# Minibinder mutations against FlgN

The target is the FlgN protein from Oscillibacter.

Target sequence: MNKSGFRDYLVFLRDLGATLDEITEVEQKKAEFVQTDDLDGLNECMKREQALSLTMRSCDQKRDAMLLSLGLQGVRLRELLNYAPAEYREETKKTVEQLCRQYALYRGAFEVARDTLECNLHQVEKILRAADPDAGAQTGYQEESPQLPPRLRTDFRA

Starting binder sequence: DDDDDDEEIEEEIKELEKEIKELEKEIEELRKELEELKKKAKDDDDDDDDDDAILFSPNFIIYIRAQIIEYILATAEYLPQIFILFFEKN

Predicted starting complex, target first:
């Protein structure tokens, strides 16, 4: 096994963890900006999330290439310690444990942000329905929404 | 490019990317329209317009906010699928 390449993979995993921490920060800011009605802040979260999503796509491809070059294609993160060279076992353990902690933090922040945004969206829908005189045709949610969230397609542009 | 076993996940990701790009485009157009309205109000002496015909309808701002929230919720379906590949694989 290429030991220098394995060390580079551990560096890659730590960089991935740093990216995950940035995504976690964005999740926390989403909740804050929605509750303070900060449209510019939400727009910044959207832009940061766009960039971070592209980074994560690139990281997934880079991971596959690095594992392939190590002869570890298909090895999962939690299995990585089983393949670590002896001089890297402790560093590998710490790196994997830290990355799993960072992921757990992300999941918590993500769930809070999602719940907050969904609650706010329901409030916004009530406001928009009240502003559009109740014609009855607007009371239902549309069921087909995978490509576009159609419930709020009413155009309120001046 | 490896198109073997991850076809279904990759297909879902591509559909979400398309939806997200369409929302991005719409939101950006709405944001530009909002910025133009803000600049027009600021250029004239009717900052103090007293009509409270504030430069844009409150409903327009609320609509833009709703579109951004829906974009963020669509992204909320996207990023976890990538992370499942990284961390869980089911």
């Amino acid at each position: 096994m290429n030991k220098s390449g394995f060390r580079d993979y551990l560096v890659f995993l730590r960089d991935l963890g740093a990216t995950l921490d940035e995504i976690t920060e964005v999740e926390q800011k989403k909740a804050e900006f929605v509750q303070t009605d900060d449209l510019d802040g939400l727009n910044e979260c959207m832009k940061r999330e766009q960039a971070l999503s592209l980074t994560m796509r690139s990281c997934d491809q880079k991971r596959d290439a690095m594992l392939l070059s190590l002869g570890l294609q298909g090895v999962r993160l939690r299995e990585l310690l089983n393949y670590a060279p002896a001089e890297y076992r402790e560093e590998t353990k710490k790196t994997v444990e830290q990355l799993c902690r960072q992921y757990a933090l992300y999941r918590g922040a993500f769930e809070v942000a999602r719940d907050t945004l969904e609650c706010n969206l329901h409030q916004v829908e009530k406001i928009l329905r009240a502003a559009d005189p109740d014609a009855g045709a607007q009371t239902g949610y549309q069921e087909e929404s995978p490509q576009l969230p159609p419930r709020l397609r009413t155009d309120f542009r001046a | 490019d490896d198109d073997d076993d991850d076809e279904e996940i990759e297909e879902e990701i591509k559909e979400l990317e398309k939806e997200i790009k369409e929302l991005e485009k719409e939101i950006e157009e709405l944001r530009k329209e909002l910025e133009e309205l803000k600049k027009k109000a600021k250029d004239d002496d009717d900052d103090d317009d007293d009509d409270d015909a504030i430069l844009f309808s409150p409903n327009f701002i609320i609509y833009i906010r709703a579109q951004i929230i829906e974009y963020i919720l669509a992204t909320a379906e996207y990023l976890p699928q990538i992370f499942i590949l990284f961390f869980e694989k089911n």

All structures and binding changes described here are computational predictions, with no measurements to confirm them.

## Design 1: Y78F, F87L

Y78F with F87L yields a binder predicted to grip the target about as firmly as the starting template, which stays. Phe78 keeps tyrosine's contact with target Ser53 and adds Arg57. The smaller Leu87 retains target Leu77 and Tyr103 but loses Leu20 and Leu99. The pose shifts, so gains elsewhere may offset this loss.

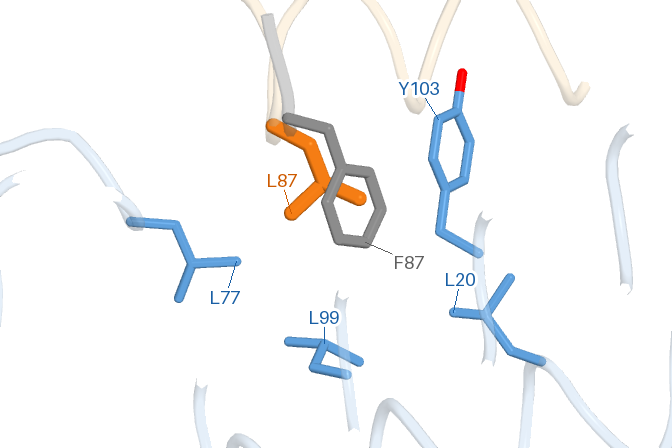
F87L beside target Leu20, Leu77, Leu99 and Tyr103, with the old side chain gray, the new one orange and target residues blue. In every panel, a dashed line is a polar contact in that particular model; the text follows the consensus of the predictions, so the two can differ.

## Design 2: A76G

Following A76G, the binder is predicted to bind more strongly and becomes the template. Ala76, in binder helix 3, rests against target Phe110, whereas glycine only grazes Phe110 and Glu49. Binder Leu73 gains target Arg114 and binder Leu79 gains Met56, so removing the methyl group may let the helix settle better.

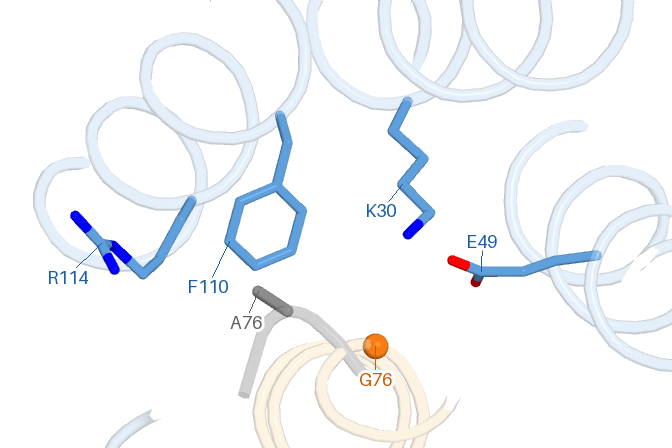
A76G with target Lys30, Glu49, Phe110 and Arg114.

## Design 3: A74M, F87N, E88D

Predicted affinity with A74M, F87N and E88D is severely compromised, and the template stays. Ala74 has no stable target contact, but Phe87 sits among target Leu20, Leu77, Leu99 and Tyr103, and Glu88 hydrogen-bonds to that tyrosine. Polar asparagine probably suits this hydrophobic patch poorly, and aspartate has less reach. The variant cannot be placed reliably, so these explanations are tentative.

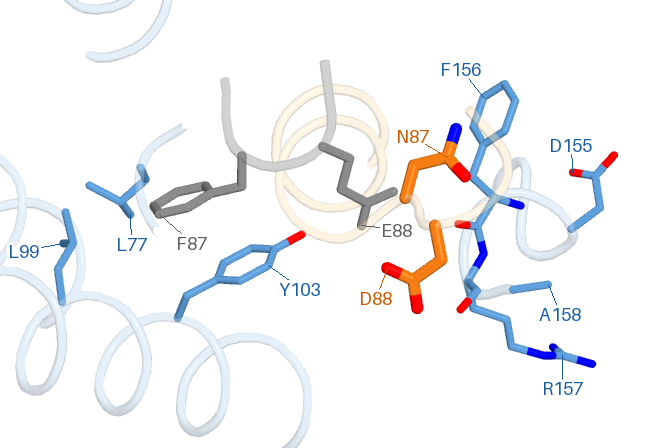
F87N and E88D laid onto the earlier design's pose, with target residues including Leu77, Leu99 and Tyr103.

## Design 4: I69F

With I69F, the modelled association seems to deteriorate, so the mutation is dropped. Ile69, in helix 3, fits against target Val34, Leu117 and Leu121. Phenylalanine is also hydrophobic, but its rigid ring may be too bulky here. The model finds no dependable binding position to test that idea.

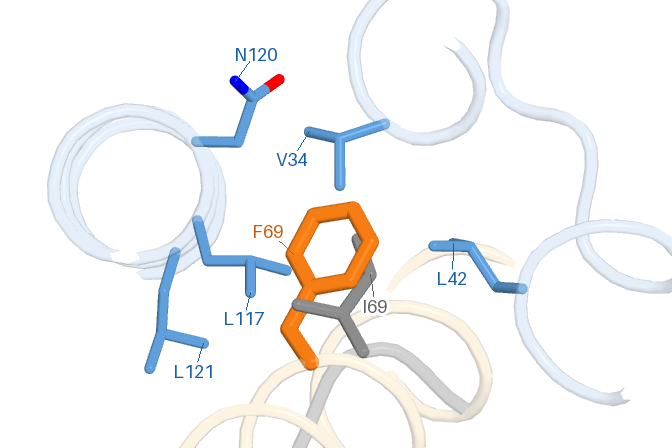
I69F with target Val34, Leu42, Leu117, Asn120 and Leu121.

## Design 5: R65K, P80L

Versus the template, R65K with P80L is predicted to bind far better, and both are carried forward. Lys65 preserves arginine's salt bridge to target Asp37 and its contact with Leu39, adding Val124 and a hydrogen bond to Asn120. Leu80 keeps proline's contact with target Phe110 and adds Arg107. Replacing proline also restores a backbone hydrogen-bond donor, which may steady helix 3. Neither mutation is tested alone.

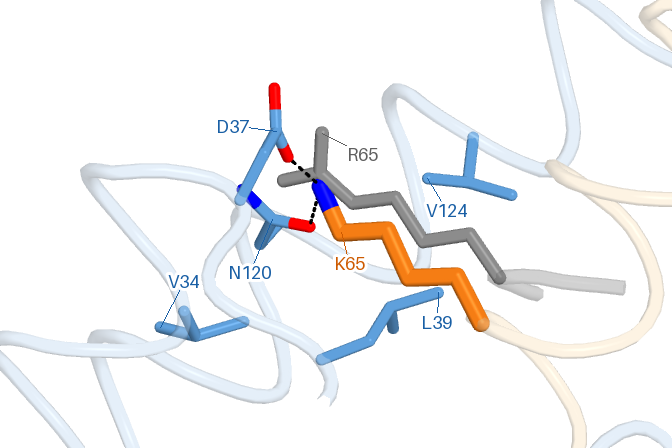
R65K with target Val34, Asp37, Leu39, Asn120 and Val124.

## Design 6: E26R, I61K, T75S

The E26R, I61K and T75S variant is expected to bind about the same, and is not kept. Arg26, in helix 1, gives up glutamate's salt bridge to target Arg153, and Lys61 loses isoleucine's marginal contact with Leu39. Ser75 retains threonine's hydrogen bond to target Glu49 through its own hydroxyl. The lost contacts appear dispensable.

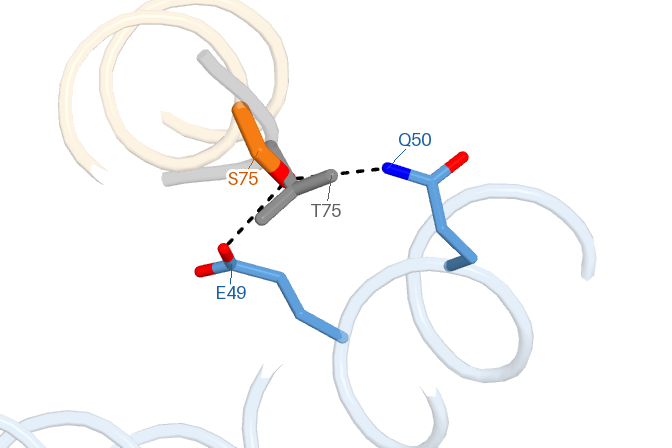
T75S with target Glu49 and Gln50.

## Design 7: R31L, I68Y, N90D

R31L, I68Y and N90D yield a binder with about the same predicted grip, leaving the template in place. Tyr68 keeps isoleucine's contact with target Leu42 and trades Met46 for a hydrogen bond to Asn43, plausibly an even exchange. Leu31 only brushes Asn43, where arginine had no lasting partner. The binder's terminal residue 90 moves from target Arg63 to Arg76.

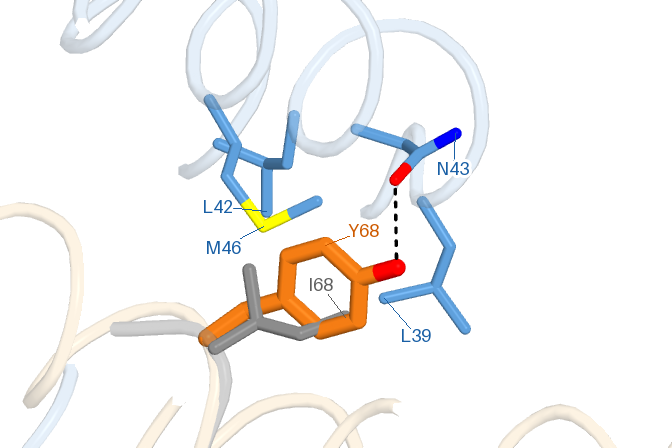
I68Y with target Leu39, Leu42, Asn43 and Met46.

## Design 8: R31T, I82G

Following R31T and I82G, the binder is predicted to bind about as strongly as before, and neither is retained. Position 31 makes no stable contact with either side chain. Glycine removes Ile82's packing against target Met56, which suggests that this helix 3 side chain contributes little.

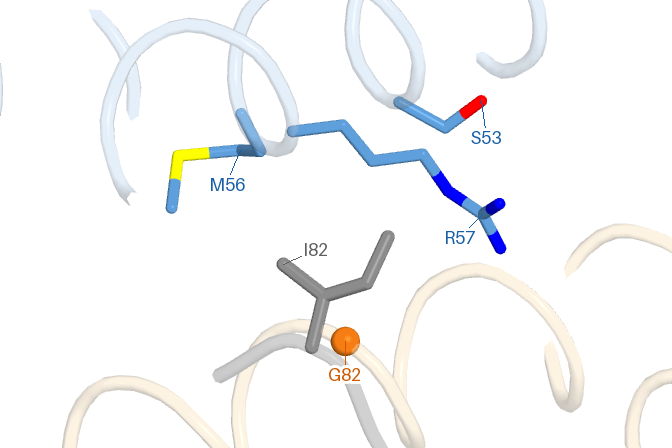
I82G with target Ser53, Met56 and Arg57.

## Design 9: L23Y, Q67W, N90E

Predicted affinity with L23Y, Q67W and N90E is essentially unaltered, and the template stays. Leu23 and Gln67 make little target contact. Their aromatic replacements both reach target Pro150, and Trp67 also meets Leu148 and Pro149 and hydrogen-bonds to the Gln147 backbone. Glu90 leaves target Arg63 and grazes Arg76. The added packing involves the target's proline-rich tail, which may be too mobile to reward it.

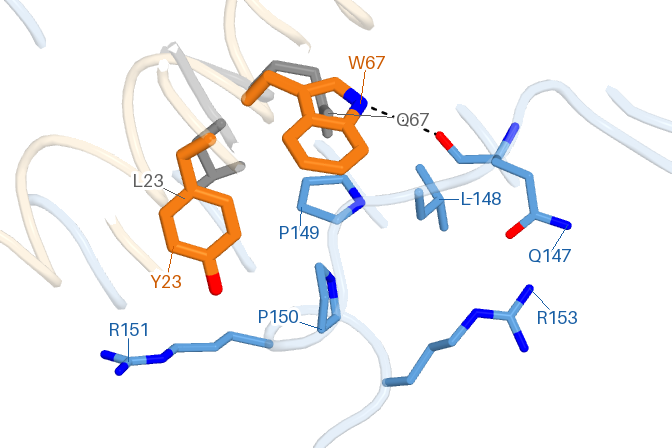
Q67W and L23Y with target Gln147, Leu148, Pro149, Pro150, Arg151 and Arg153.

## Design 10: E77M, F83L

With E77M and F83L, the computed association seems to improve, making this the template. Met77 gives up glutamate's salt bridge to target Arg114 and only skims that residue and Phe110. Leu83 keeps phenylalanine's contacts with target Leu20, Ile23, Met56 and Tyr106, but not Tyr103. The smaller residue may seat the helix better, since the binder's Gly76 backbone now hydrogen-bonds to target Glu49. The separate contributions are unresolved.

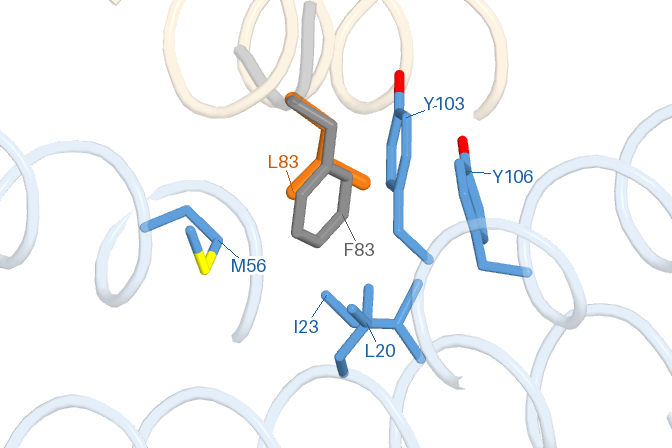
F83L with target Leu20, Ile23, Met56, Tyr103 and Tyr106.

## Design 11: E19R, E70K, Y78K

Versus the template, the combination of E19R, E70K and Y78K is predicted to bind better, and all are carried forward. Lys70 keeps glutamate's packing against target Leu121, loses Leu148 and forms a salt bridge with Glu125. Position 19, in helix 1, swaps a faint contact with target Arg151 for one with Glu118. Lys78 loses tyrosine's contacts with target Ser53 and Arg57. Charge pairing at position 70 is a plausible cause, but is not isolated.

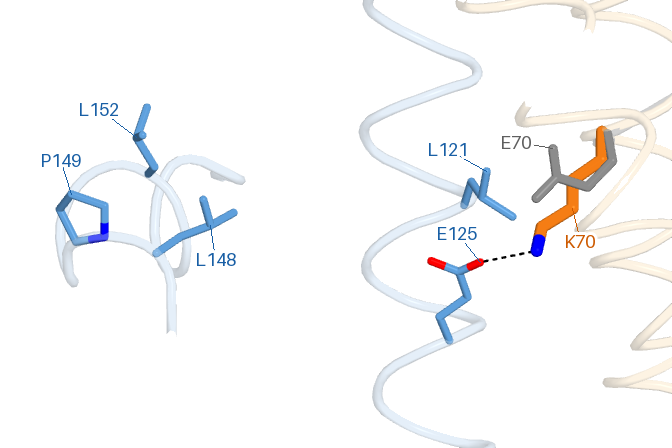
E70K with target Leu121, Glu125, Leu148, Pro149 and Leu152.

## Design 12: Y63Q, I72A, L79M

The Y63Q, I72A and L79M variant is expected to bind about the same, and is not adopted. Gln63 touches target Leu128 as tyrosine does. Ala72 keeps target Met46 and Leu117, loses Cys45, gains Leu42 and hydrogen-bonds to Lys30 through its backbone. Met79 adds target Leu52 to leucine's contacts with Ile23, Glu49 and Ser53. Enough packing seems to survive at each site.

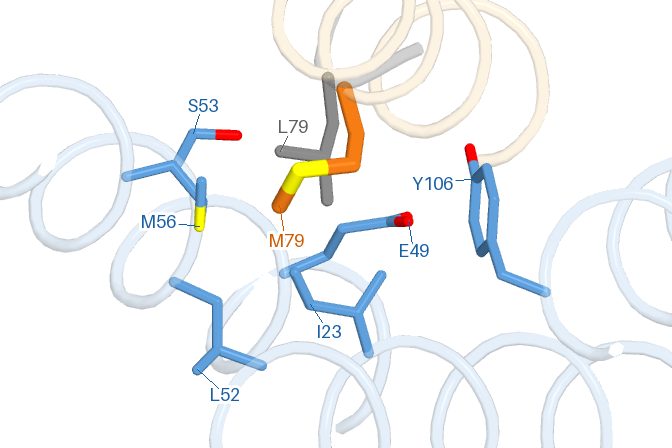
L79M with target Ile23, Glu49, Leu52, Ser53, Met56 and Tyr106.

## Design 13: T75S

T75S alone yields a binder predicted to grip just about as firmly, so the template keeps threonine. Serine lacks a methyl group and trades packing on target Met46 for a hydrogen bond to Glu49. As in design 6, either small hydroxyl side chain appears adequate.

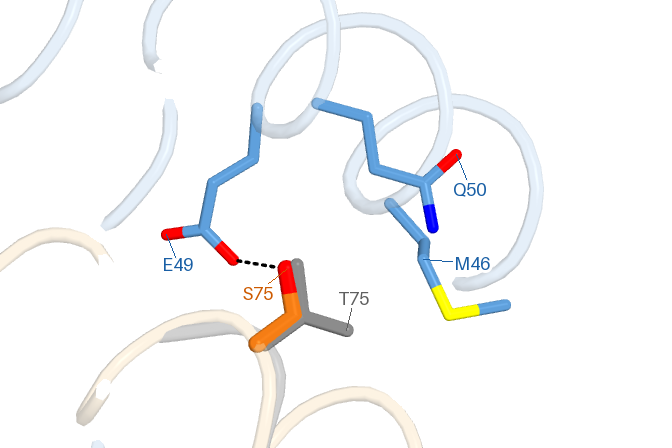
T75S with target Met46, Glu49 and Gln50.

## Design 14: N59Y, M77E

Following N59Y and M77E, predicted binding is about as strong as before, and the template stays. Tyr59 lies against target Ala131, which asparagine hardly reaches. Glu77 loses methionine's packing on target Arg114 without recovering the earlier salt bridge. This reversion hints that F83L matters more in design 10, although Tyr59 could mask a loss.

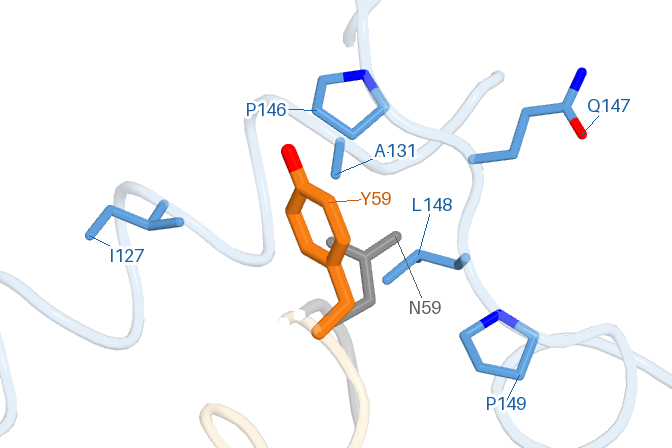
N59Y with target residues including Ile127, Ala131 and Leu148.

## Design 15: I72A

Predicted affinity for I72A alone is essentially unaltered, and the mutation is not kept. Ile72 contacts target Lys30, Cys45, Met46 and Leu117, while alanine touches Leu42 and Met46. Together with design 12, this suggests that a well-surrounded side chain need not be essential.

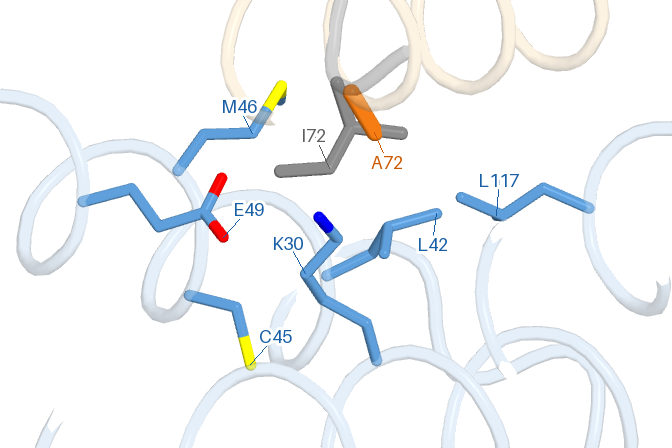
I72A with target Lys30, Leu42, Cys45, Met46, Glu49 and Leu117.

## Design 16: G76F, I84W

With G76F and I84W, the modelled association seems to deteriorate, and both are dropped. Phe76 replaces glycine's backbone hydrogen bond to target Glu49 with packing on Glu27, Lys30, Phe110, Ala113, Arg114 and Leu117. Trp84, like isoleucine, only grazes target Tyr103. The pose shifts, and binder Lys65 loses target Leu39. Bulk at position 76 may displace the helix, consistent with design 2, though I84W could contribute.

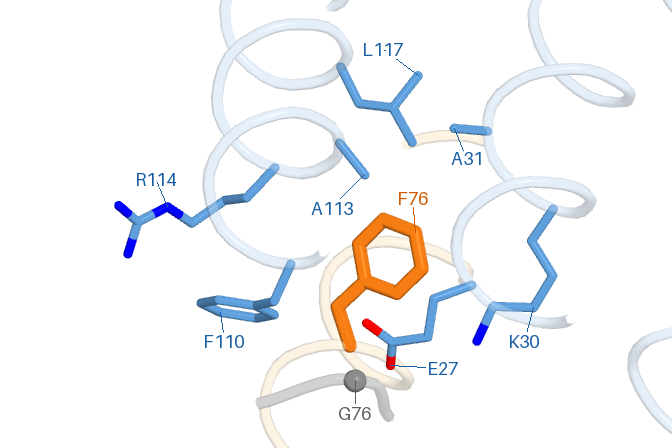
G76F with target residues including Glu27, Lys30, Phe110, Arg114 and Leu117.

## What the predictions favor

Design 11 is the best overall, with a confidently modelled interface and far better predicted binding than the start. It carries E19R, R65K, E70K, A76G, E77M, Y78K, P80L and F83L.

Final binder sequence: DDDDDDEEIEEEIKELEKRIKELEKEIEELRKELEELKKKAKDDDDDDDDDDAILFSPNFIIYIKAQIIKYILATGMKLLQILILFFEKN

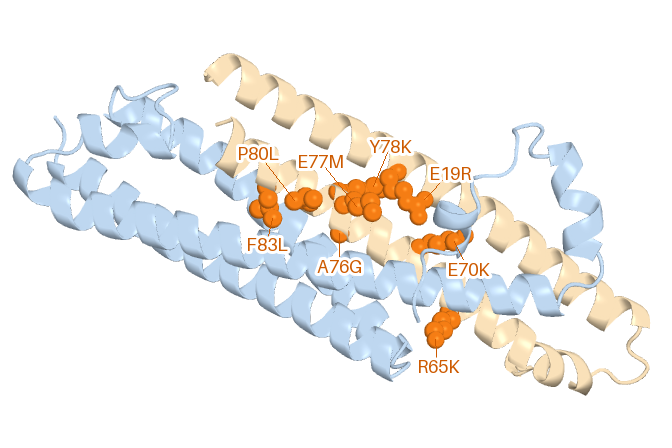
The final complex, with the target pale blue, the binder pale orange and side chains that differ from the start as orange spheres.

Binder helix 3 carries most of the interface. The predictions favor hydrophobic side chains along its contact face: Ile69 against target Val34, Leu117 and Leu121, Leu80 against Phe110, and Leu83 and Phe87 around Leu20. Glycine is preferred at binder position 76.

Complementary charges flank this face, with binder Lys65 and Lys70 pairing with target Asp37 and Glu125, and binder Glu88 with Arg107. Support for these, and for Leu80 and Leu83, comes from modelled contacts and combined mutations.

Binder positions 72, 75 and 82 tolerate smaller residues, and extra contact with the target's tail brings no predicted benefit. The predictions argue against phenylalanine at binder position 69 and, less certainly, against bulk at 76, proline at 80 and a polar residue at 87.